# Substitutions in a minibinder against a Brachionus AD domain-containing protein

The target is an AD domain-containing protein from Brachionus, possibly a single domain of it.

Target sequence: MTEAIDPSYLYQHLKKYVEIQLKSRKKETKVGWVYTIDPVSLSYVLVEFMSDEPKNVTVIMGEEVAQVKILPVTDIDENTYSSIQNKLHSLFSESVGLDQNLKAELINEEFLIKRRNELIKWLNKNRLPVKLDTYENNENLSVINILDTVFIKPPYEEQTCESTNEIILDRVQNLIKNLN

Starting minibinder sequence: QLSYDELVRQAVEAAKKGDPEKVNELFEEYARRYRAEHGANPLFVQSLRLFFRAIFFLFRAFARRRQ

The two are predicted to dock like this:
């Protein structure tokens, strides 16, 4: 079930005040503001506030979630609500130094951007002009478009090249092979 | 091989202990496995990065506030 969730469903719940009913035999509930959701396991990170000060963090494993209900926030004045929203946004904004602890090779998107840029330079050096087309709905990734004839999709490998011109396709695939 | 849920559970425990290297190790393992099984889906990878970052930084922020 976790892998079938529409990403837009996750977006609808971010920064919302929610009640999460647990699967336990006691039908226990947890209440808080959604900071983020793991899109695969559907685990939730909730932050609890006293007035506008964050007081507690709870992580609820996706396997424990029975139901999520978005609660109305009509009892909170506008200044407190805005402060909570700002604090949810900024709670980790000063985390640049901690990014190096989570800086693995493994922010897949950053790796793909680097690979794309290296390949673009290599193709230009070999006199193949490149345009960048949109890749699906991701603003940060691109399809490499060579002369409207060869299209190289992430992860920018020989196998992800598409073309109706086998001669140009073979040339581009060999160039990719030589870069690796 | 740990399940995705177990990786998250271990990341939470590592974050509570203030062990950023372990949290990063668990994120790396999760991300490598996700890419192998599902390919490079940028929306999910970005959300996954934010999730692990949130776990570590949130528990670290609260540890600093527990004075």
């Amino acid at each position: 079930m976790t892998e079938a969730i529409d990403p837009s469903y996750l977006y609808q719940h971010l920064k919302k005040y929610v009640e999460i009913q647990l699967k336990s035999r006691k039908k226990e509930t947890k209440v808080g503001w959604v900071y983020t959701i793991d899109p695969v396991s559907l685990s939730y990170v909730l932050v609890e506030f006293m007035s506008d000060e964050p007081k507690n963090v709870t992580v609820i494993m996706g396997e424990e979630v029975a139901q999520v209900k978005i609660l109305p926030v009509t009892d909170i004045d506008e200044n407190t609500y805005s402060s909570i929203q700002n604090k949810l946004h900024s709670l980790f904004s000063e985390s640049v130094g901690l990014d190096q602890n989570l800086k693995a090779e493994l922010i897949n998107e950053e790796f793909l951007i680097k690979r794309r840029n290296e390949l673009i330079k290599w193709l230009n050096k070999n006199r193949l002009p490149v345009k960048l087309d949109t890749y699906e709905n991701n603003e940060n990734l691109s399809v490499i478009n060579i002369l409207d004839t060869v299209f190289i999709k992430p992860p920018y490998e020989e196998q992800t090249c598409e073309s109706t011109n086998e001669i140009i396709l073979d040339r581009v695939q060999n160039l990719i092979k030589n870069l690796n | 091989q740990l399940s995705y849920d177990e990786l998250v559970r271990q990341a939470v425990e590592a974050a509570k202990k203030g062990d950023p290297e372990k949290v990063n190790e668990l994120f790396e393992e999760y991300a490598r496995r996700y890419r192998a099984e599902h390919g490079a889906n940028p929306l999910f990878v970005q959300s996954l990065r934010l999730f692990f970052r949130a776990i570590f930084f949130l528990f670290r922020a609260f540890a600093r506030r527990r004075q």

All structures and binding effects described here come from computation, and none has been measured.

## F52A

F52A, in the binder's third helix, leaves predicted affinity essentially unchanged. Neither the starting design nor this variant can be placed reliably on the target, so the comparison says little about the aromatic ring. The starting design remains the incumbent.

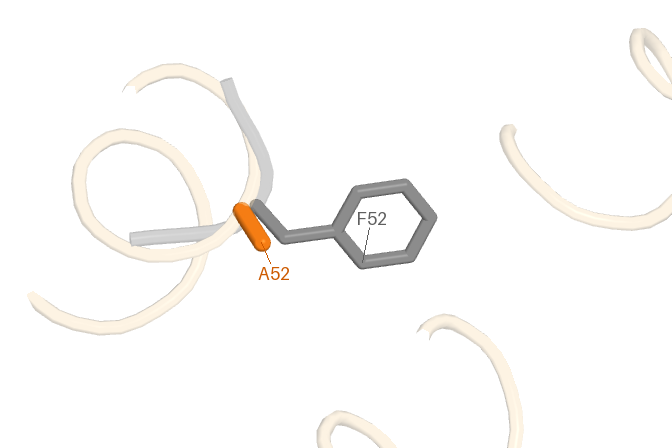
Close-up of F52A, with the old side chain in gray and the new one in orange; target residues, blue in the close-ups, are too distant to be drawn here. Throughout, dashed lines are the polar contacts of just the one model drawn; the discussion ignores those that don't recur across predictions.

## A54Q

With A54Q, also in helix 3, predicted affinity rises sharply. The binder now adopts a defined pose, in which Gln54 lies against target Tyr35 and Thr36 and forms a hydrogen bond to Thr36. An alanine methyl group has neither the reach nor the polar atoms for this, and the amide plausibly fixes the helix against the target strand. This variant becomes the incumbent.

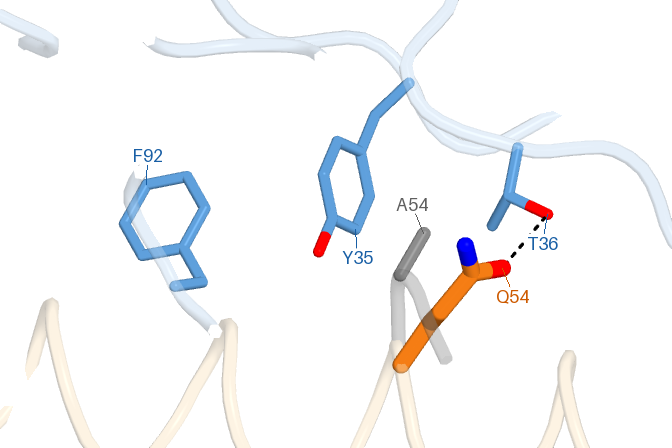
A54Q beside target Tyr35, Thr36 and Phe92.

## L48A+L50Q

L48A+L50Q, both in helix 3, gives a predicted gain. Leu48 touches target Pro39 and Val40, whereas the smaller Ala48 retains only Pro39. Leu50 has no persistent partner, but Gln50 rests against target Ser95, a suitably polar neighbor. In helix 1, binder Asp5 gains a hydrogen bond to the backbone of target Gly62, and binder Val8 meets target Asp38. The binder may sit better with less bulk at position 48, although the two effects cannot be separated. Both substitutions are carried forward.

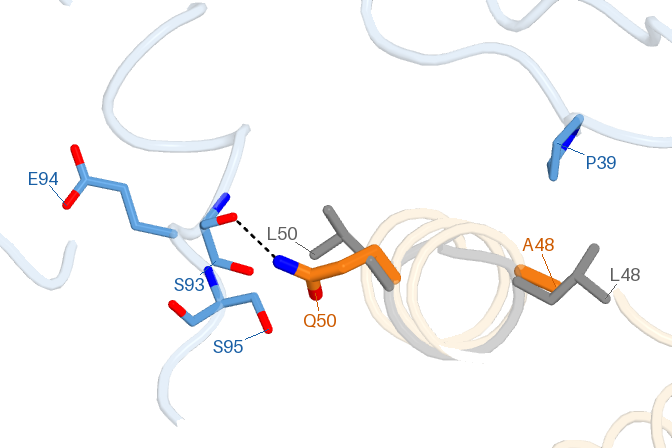
L50Q and L48A with target Pro39, Ser93, Glu94 and Ser95, the old binder superposed on the new pose.

## Y30F+Q46R+F51W

Y30F+Q46R+F51W is predicted to impair binding severely, and the variant has no reliable placement. In the incumbent, Tyr30 of helix 2 hydrogen-bonds to target Asp38 and touches Val40. In helix 3, Gln46 contacts target Leu98, and Phe51 sits against target Thr36, Ile37, Asp38 and Val45. Phenylalanine at position 30 lacks the bonding hydroxyl, arginine brings a charge near a leucine, and tryptophan may be too large for the Phe51 site. Any of these could contribute, and none is kept.

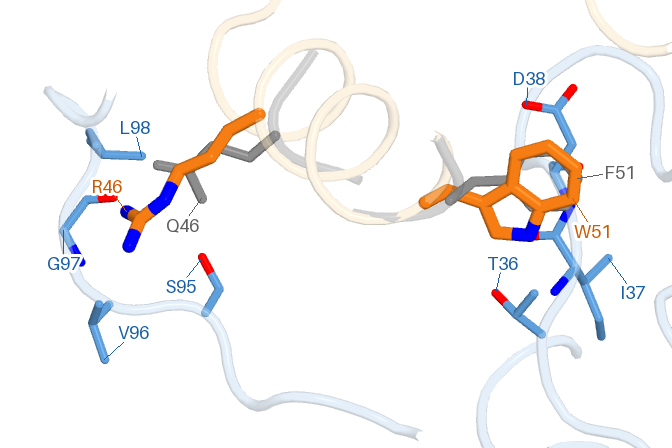
F51W and Q46R superposed on the earlier design's pose, with target Thr36 to Asp38 and Ser95 to Leu98.

## F27H+Y30W

The helix 2 pair F27H+Y30W produces a large predicted loss. His27 still touches target Leu102, although it is a more polar partner than phenylalanine. Trp30 keeps the contact with target Val40 but loses the hydrogen bond to Asp38, perhaps because the larger ring cannot present its NH in the right place. Binder Asp5 also loses its bond to the target Gly62 backbone. A new salt bridge from binder Arg49 to target Glu105 does not compensate, and the incumbent stands.

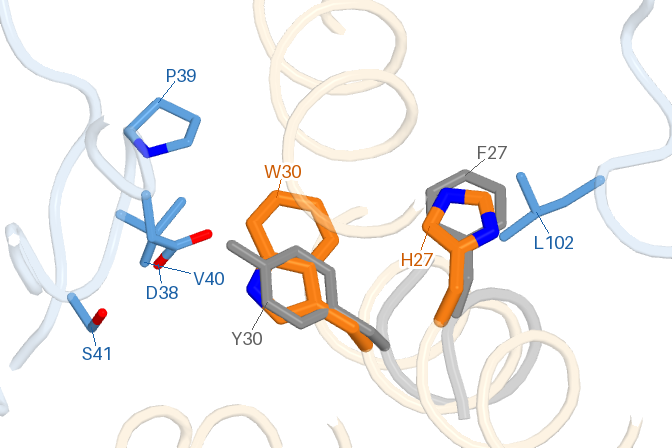
Y30W and F27H with target Asp38, Pro39, Val40, Ser41 and Leu102.

## D5A+A48I+Q50I

With D5A+A48I+Q50I, the modelled interface deteriorates markedly. Asp5 in helix 1 hydrogen-bonds to the backbone of target Gly62 and Glu63, whereas Ala5 only grazes that region. Those bonds may be worth more than relief from the nearby negative charge of Glu63. Ile48 contacts target Val40 in place of Pro39, Ile50 loses target Ser95, and binder Val8 leaves target Asp38. Large aliphatic residues at positions 48 and 50 again fare less well than alanine and glutamine, but the loss of Asp5 confounds the comparison. The variant is discarded.

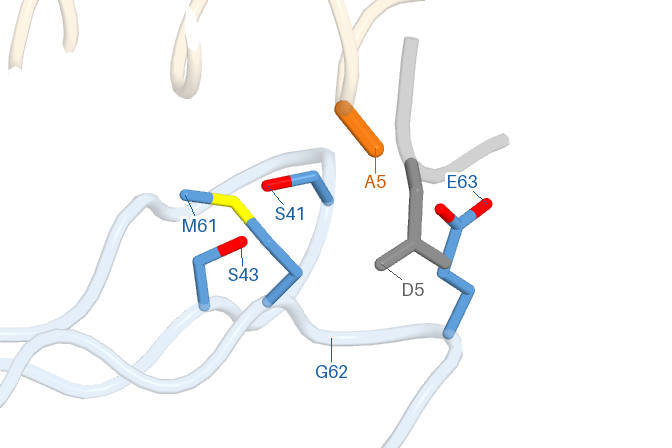
D5A with target Ser41, Ser43, Met61, Gly62 and Glu63.

## R49V+R53E+F59M

Predicted affinity falls steeply with R49V+R53E+F59M, all in helix 3. Arg53 forms salt bridges with target Glu105 and Glu109, which a glutamate would be expected to repel. In the variant's shifted pose, Glu53 pairs with target Lys103 instead, and position 49 moves from target Leu102 to Lys103. Met59 fails to maintain the hydrophobic contact of Phe59 with target Val57 and Val59. Helix 2 also loses contacts with target Lys103 and Leu106. Charge reversal is a plausible but unisolated cause, and the incumbent is retained.

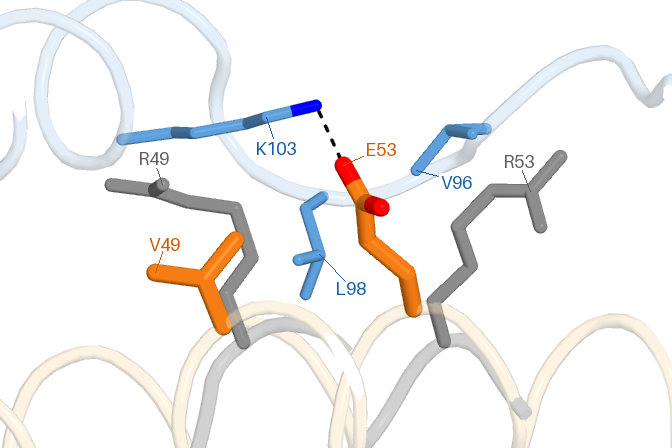
R53E and R49V with target Val96, Leu98 and Lys103, the old binder superposed on the new pose.

## F52L

F52L alone causes a large predicted loss, leaving no well-defined pose. Phe52 only brushes target Leu102, so its interface contacts do not explain the result. The ring may instead support the arrangement of the binder's own helices. The neutral outcome of F52A is compatible with this, since that background had no defined pose to lose. Phe52 stays.

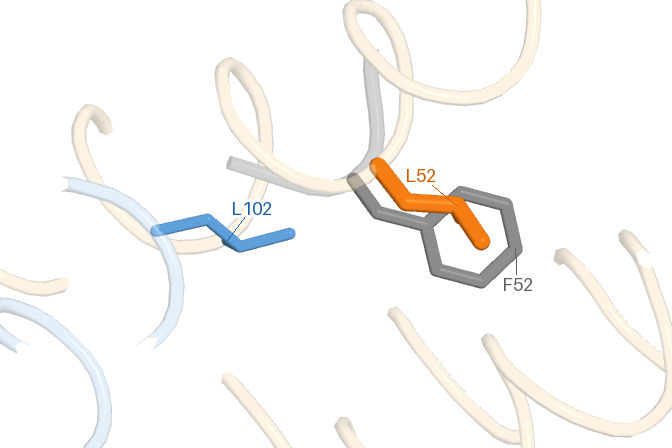
F52L near target Leu102.

## F27W

F27W has no appreciable effect on predicted affinity. Trp27 lies against target Leu102 as Phe27 does, so this helix 2 position appears to accommodate a larger aromatic ring. Salt bridges appear from binder Arg35 to target Asp99 and from binder Arg49 to target Glu105, without a net benefit. The incumbent keeps Phe27.

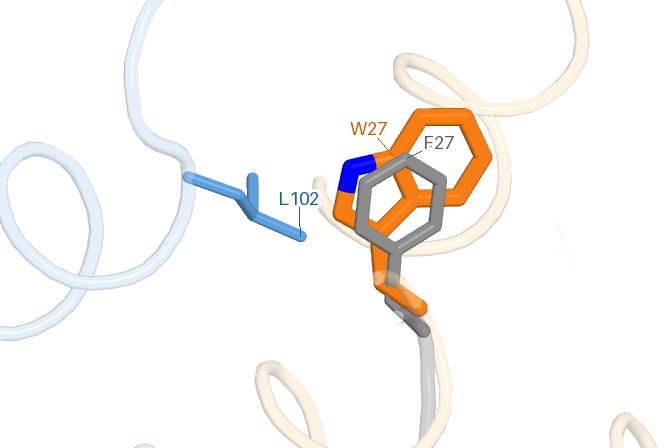
F27W beside target Leu102.

## N24D+F51A+Q54N

N24D+F51A+Q54N is predicted to impair binding greatly, and its position on the target becomes uncertain. Asn24 in helix 2 hydrogen-bonds to the backbone of target Lys103, and aspartate lacks its amide donor. Ala51 removes the ring that covers target Thr36 to Asp38 and Val45. Asn54 is one methylene shorter than Gln54, which reaches target Tyr35, Thr36 and Phe92. Each substitution could disrupt an existing contact, so the loss cannot be assigned to one. None is adopted.

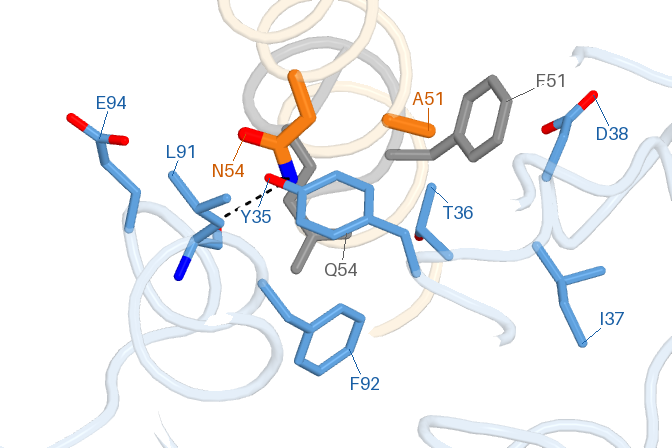
Q54N and F51A with target Tyr35 to Asp38, Leu91, Phe92 and Glu94.

## Y30H+A61Y

The modelled interface improves with Y30H+A61Y. His30 preserves the hydrogen bond to target Asp38 and the contact with Val40, using a smaller ring. Late in helix 3, Ala61 has no stable partner, whereas Tyr61 reaches target Pro54, Leu91 and Glu139. Binder Tyr4, Asp5 and Arg64 gain interactions with target Ser41, Met61 and Glu110, respectively, while binder Val8 and Phe57 lose target Asp38 and Asn140. The added aromatic surface is an attractive explanation, but neither substitution is tested alone. Both enter the incumbent.

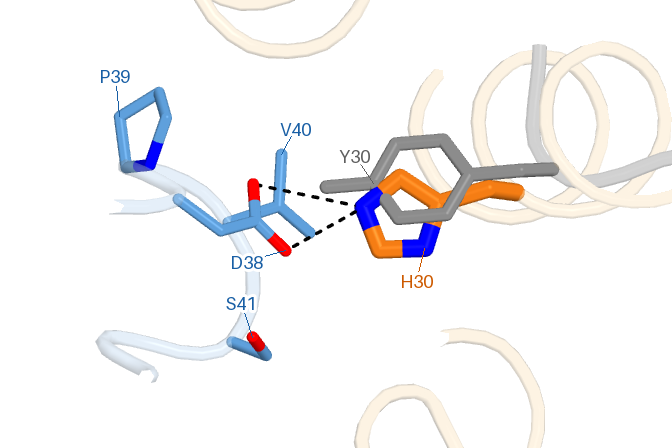
Y30H with target Asp38, Pro39, Val40 and Ser41.

## N24D+H30A

Predicted affinity falls with N24D+H30A. Neither new side chain holds a steady contact, so helix 2 loses its hydrogen bonds to target Asp38 and the Lys103 backbone. The pose shifts, and binder Asp5 parts from target Met61, Gly62 and Glu63. Binder Tyr4 takes over bonding to target Asp38, and binder Arg9 pairs with target Glu63, but these replacements appear insufficient. Asn24 and His30 are retained.

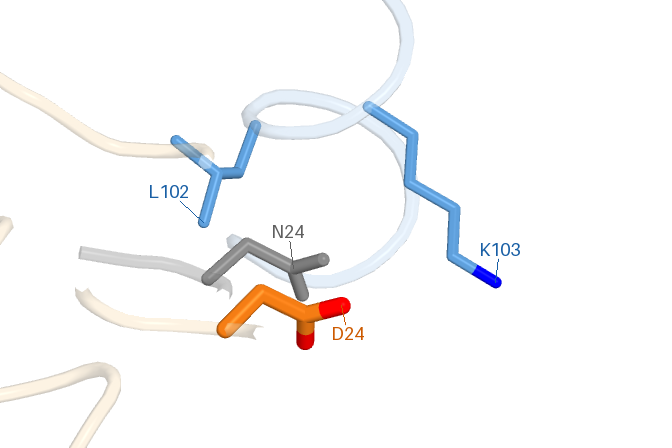
N24D near target Leu102 and Lys103.

## R49M+R53H

R49M+R53H results in a predicted loss. In the incumbent, both arginines touch target Leu102 and form salt bridges with Glu105, and they hydrogen-bond to the backbone of target Asp99 and Ser93, respectively. Met49 and His53 sustain none of these interactions. The binder shifts, bringing its Phe57 to target Leu91 while its Pro20 and Glu21 lose contacts on the target helix. As with the earlier replacement of both arginines, the result suggests that long cationic side chains suit this acidic patch. The incumbent is unchanged.

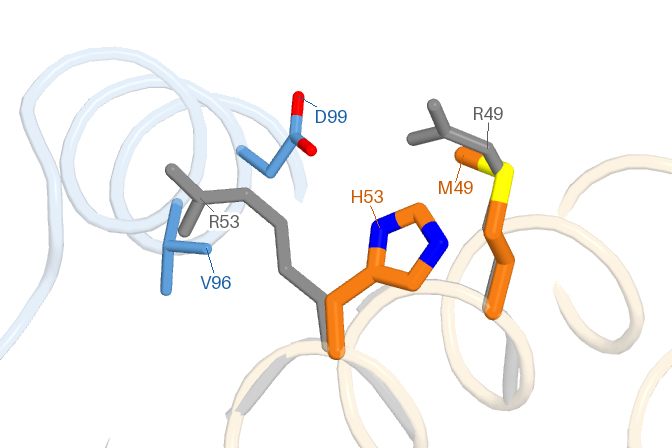
R53H and R49M with target Val96 and Asp99, the old binder superposed on the new pose.

## Y34F+F44M+F57A

Y34F+F44M+F57A is predicted to improve binding. Phe34 in helix 2 keeps the contact with target Val40 without a hydroxyl. In helix 3, Met44 retains target Ile5, Pro7 and Pro39 and adds Asp6 and Val40, perhaps because a flexible chain follows this surface better than a ring. Ala57 gives up target Phe92, Leu106 and Glu109 and only skims Asn140, and binder Tyr61 loses target Leu91. However, binder Ala48 regains target Pro39, and the backbone of binder Gln54 forms a hydrogen bond to target Tyr35. Removing bulk may let the helix settle, though the individual contributions are unresolved. All three substitutions are carried forward.

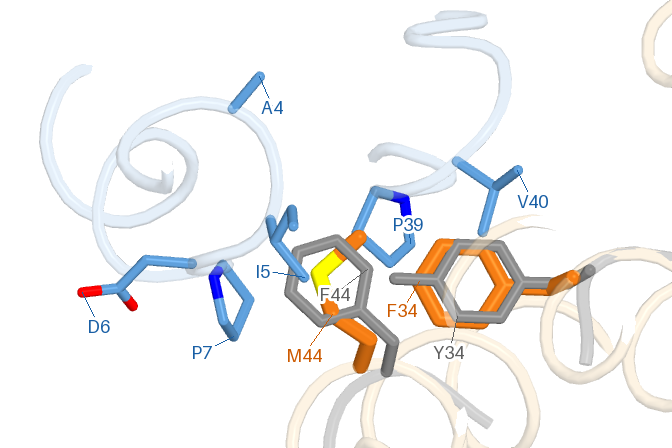
F44M and Y34F with target Ala4 to Pro7, Pro39 and Val40.

## F51Y+F52Y+R53P

With F51Y+F52Y+R53P, predicted affinity drops sharply and no dependable pose remains. Tyr51 brings a hydroxyl into the site around target Ile37 and Val45, and Tyr52 alters a position already sensitive to leucine. Pro53 removes the arginine's contact with target Leu102 and its salt bridge to Glu105. Proline also lacks a backbone NH and could distort helix 3. The variant is set aside.

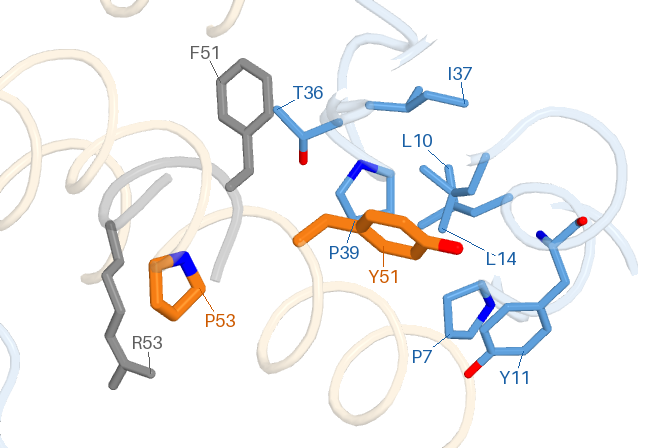
F51Y and R53P superposed on the earlier design's pose, with target Pro7, Leu10, Tyr11, Leu14, Thr36, Ile37 and Pro39.

## R9H+R64V

R9H+R64V is about neutral for predicted affinity. His9 in helix 1 touches target Met61 just as Arg9 does. Val64, near the end of helix 3, loses the arginine's salt bridge to target Glu110 and its contacts with Ile113 and Asn140, but also avoids the like charge of target Arg116. The pose shifts, and helix 2 loses contacts with target Lys103 and Leu106. A new hydrogen bond from binder Ser47 to target Tyr11 and renewed contact of binder Tyr61 with target Leu91 may offset these losses. The incumbent stays.

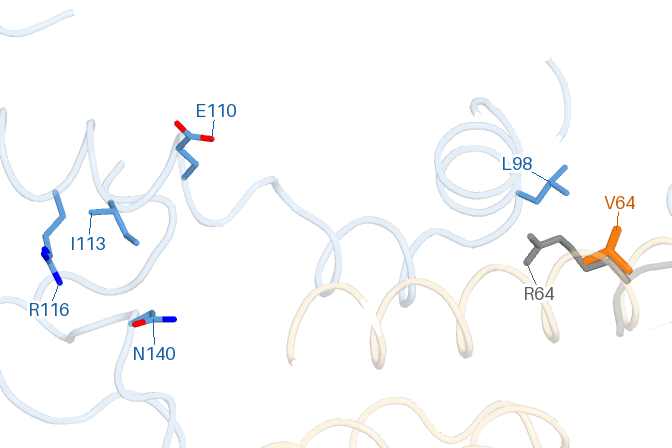
R64V with target Leu98, Glu110, Ile113, Arg116 and Asn140.

## Final design

The best design carries Y30H+Y34F+F44M+L48A+L50Q+Q54 in place of Ala54, together with F57A+A61Y. Its modelled interface is well defined, and its predicted affinity is far above that of the starting design.

Final sequence: QLSYDELVRQAVEAAKKGDPEKVNELFEEHARRFRAEHGANPLMVQSARQFFRQIFALFRYFARRRQ

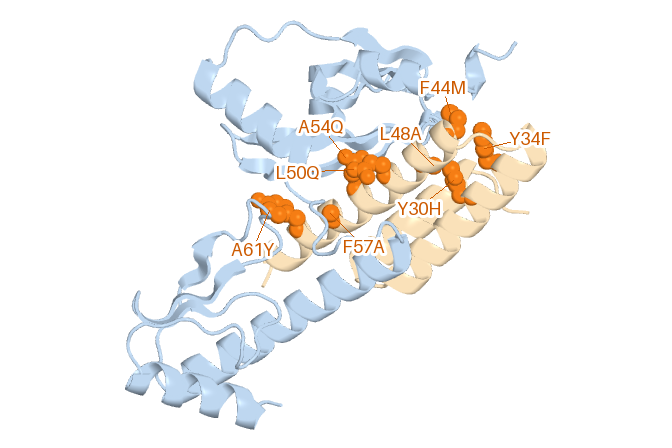
The final complex, with the target in pale blue, the binder in pale orange and side chains that differ from the start as orange spheres.

## What the predictions favor

The predictions favor a binder whose third helix lies along the target's strands. The clearest evidence supports glutamine at binder position 54, bonded to target Thr36, and phenylalanine at position 52, despite its slight contact. Binder Phe51 covers target Ile37 and Val45, while binder Leu58, Phe59 and Phe62 continue the hydrophobic face around target Val57.

Combined substitutions give less direct support elsewhere. They favor a well-placed donor, histidine or tyrosine, at binder position 30 for target Asp38, and nonpolar Phe34, Met44 and a small Ala48 around target Pro39 and Val40. Binder Gln50, Ala57 and Tyr61 also arrive in predicted gains. Binder Asp5 and Asn24 can bond to the target backbone, and the arginines at 49 and 53 suit the region around target Glu105.

Changes to avoid on this evidence are leucine at binder position 52, replacement of Phe51, loss of the position 30 hydrogen bond, removal of both arginines and proline within helix 3. Binder positions 9, 27 and 64 appear more tolerant, and extra salt bridges alone do not ensure a predicted gain.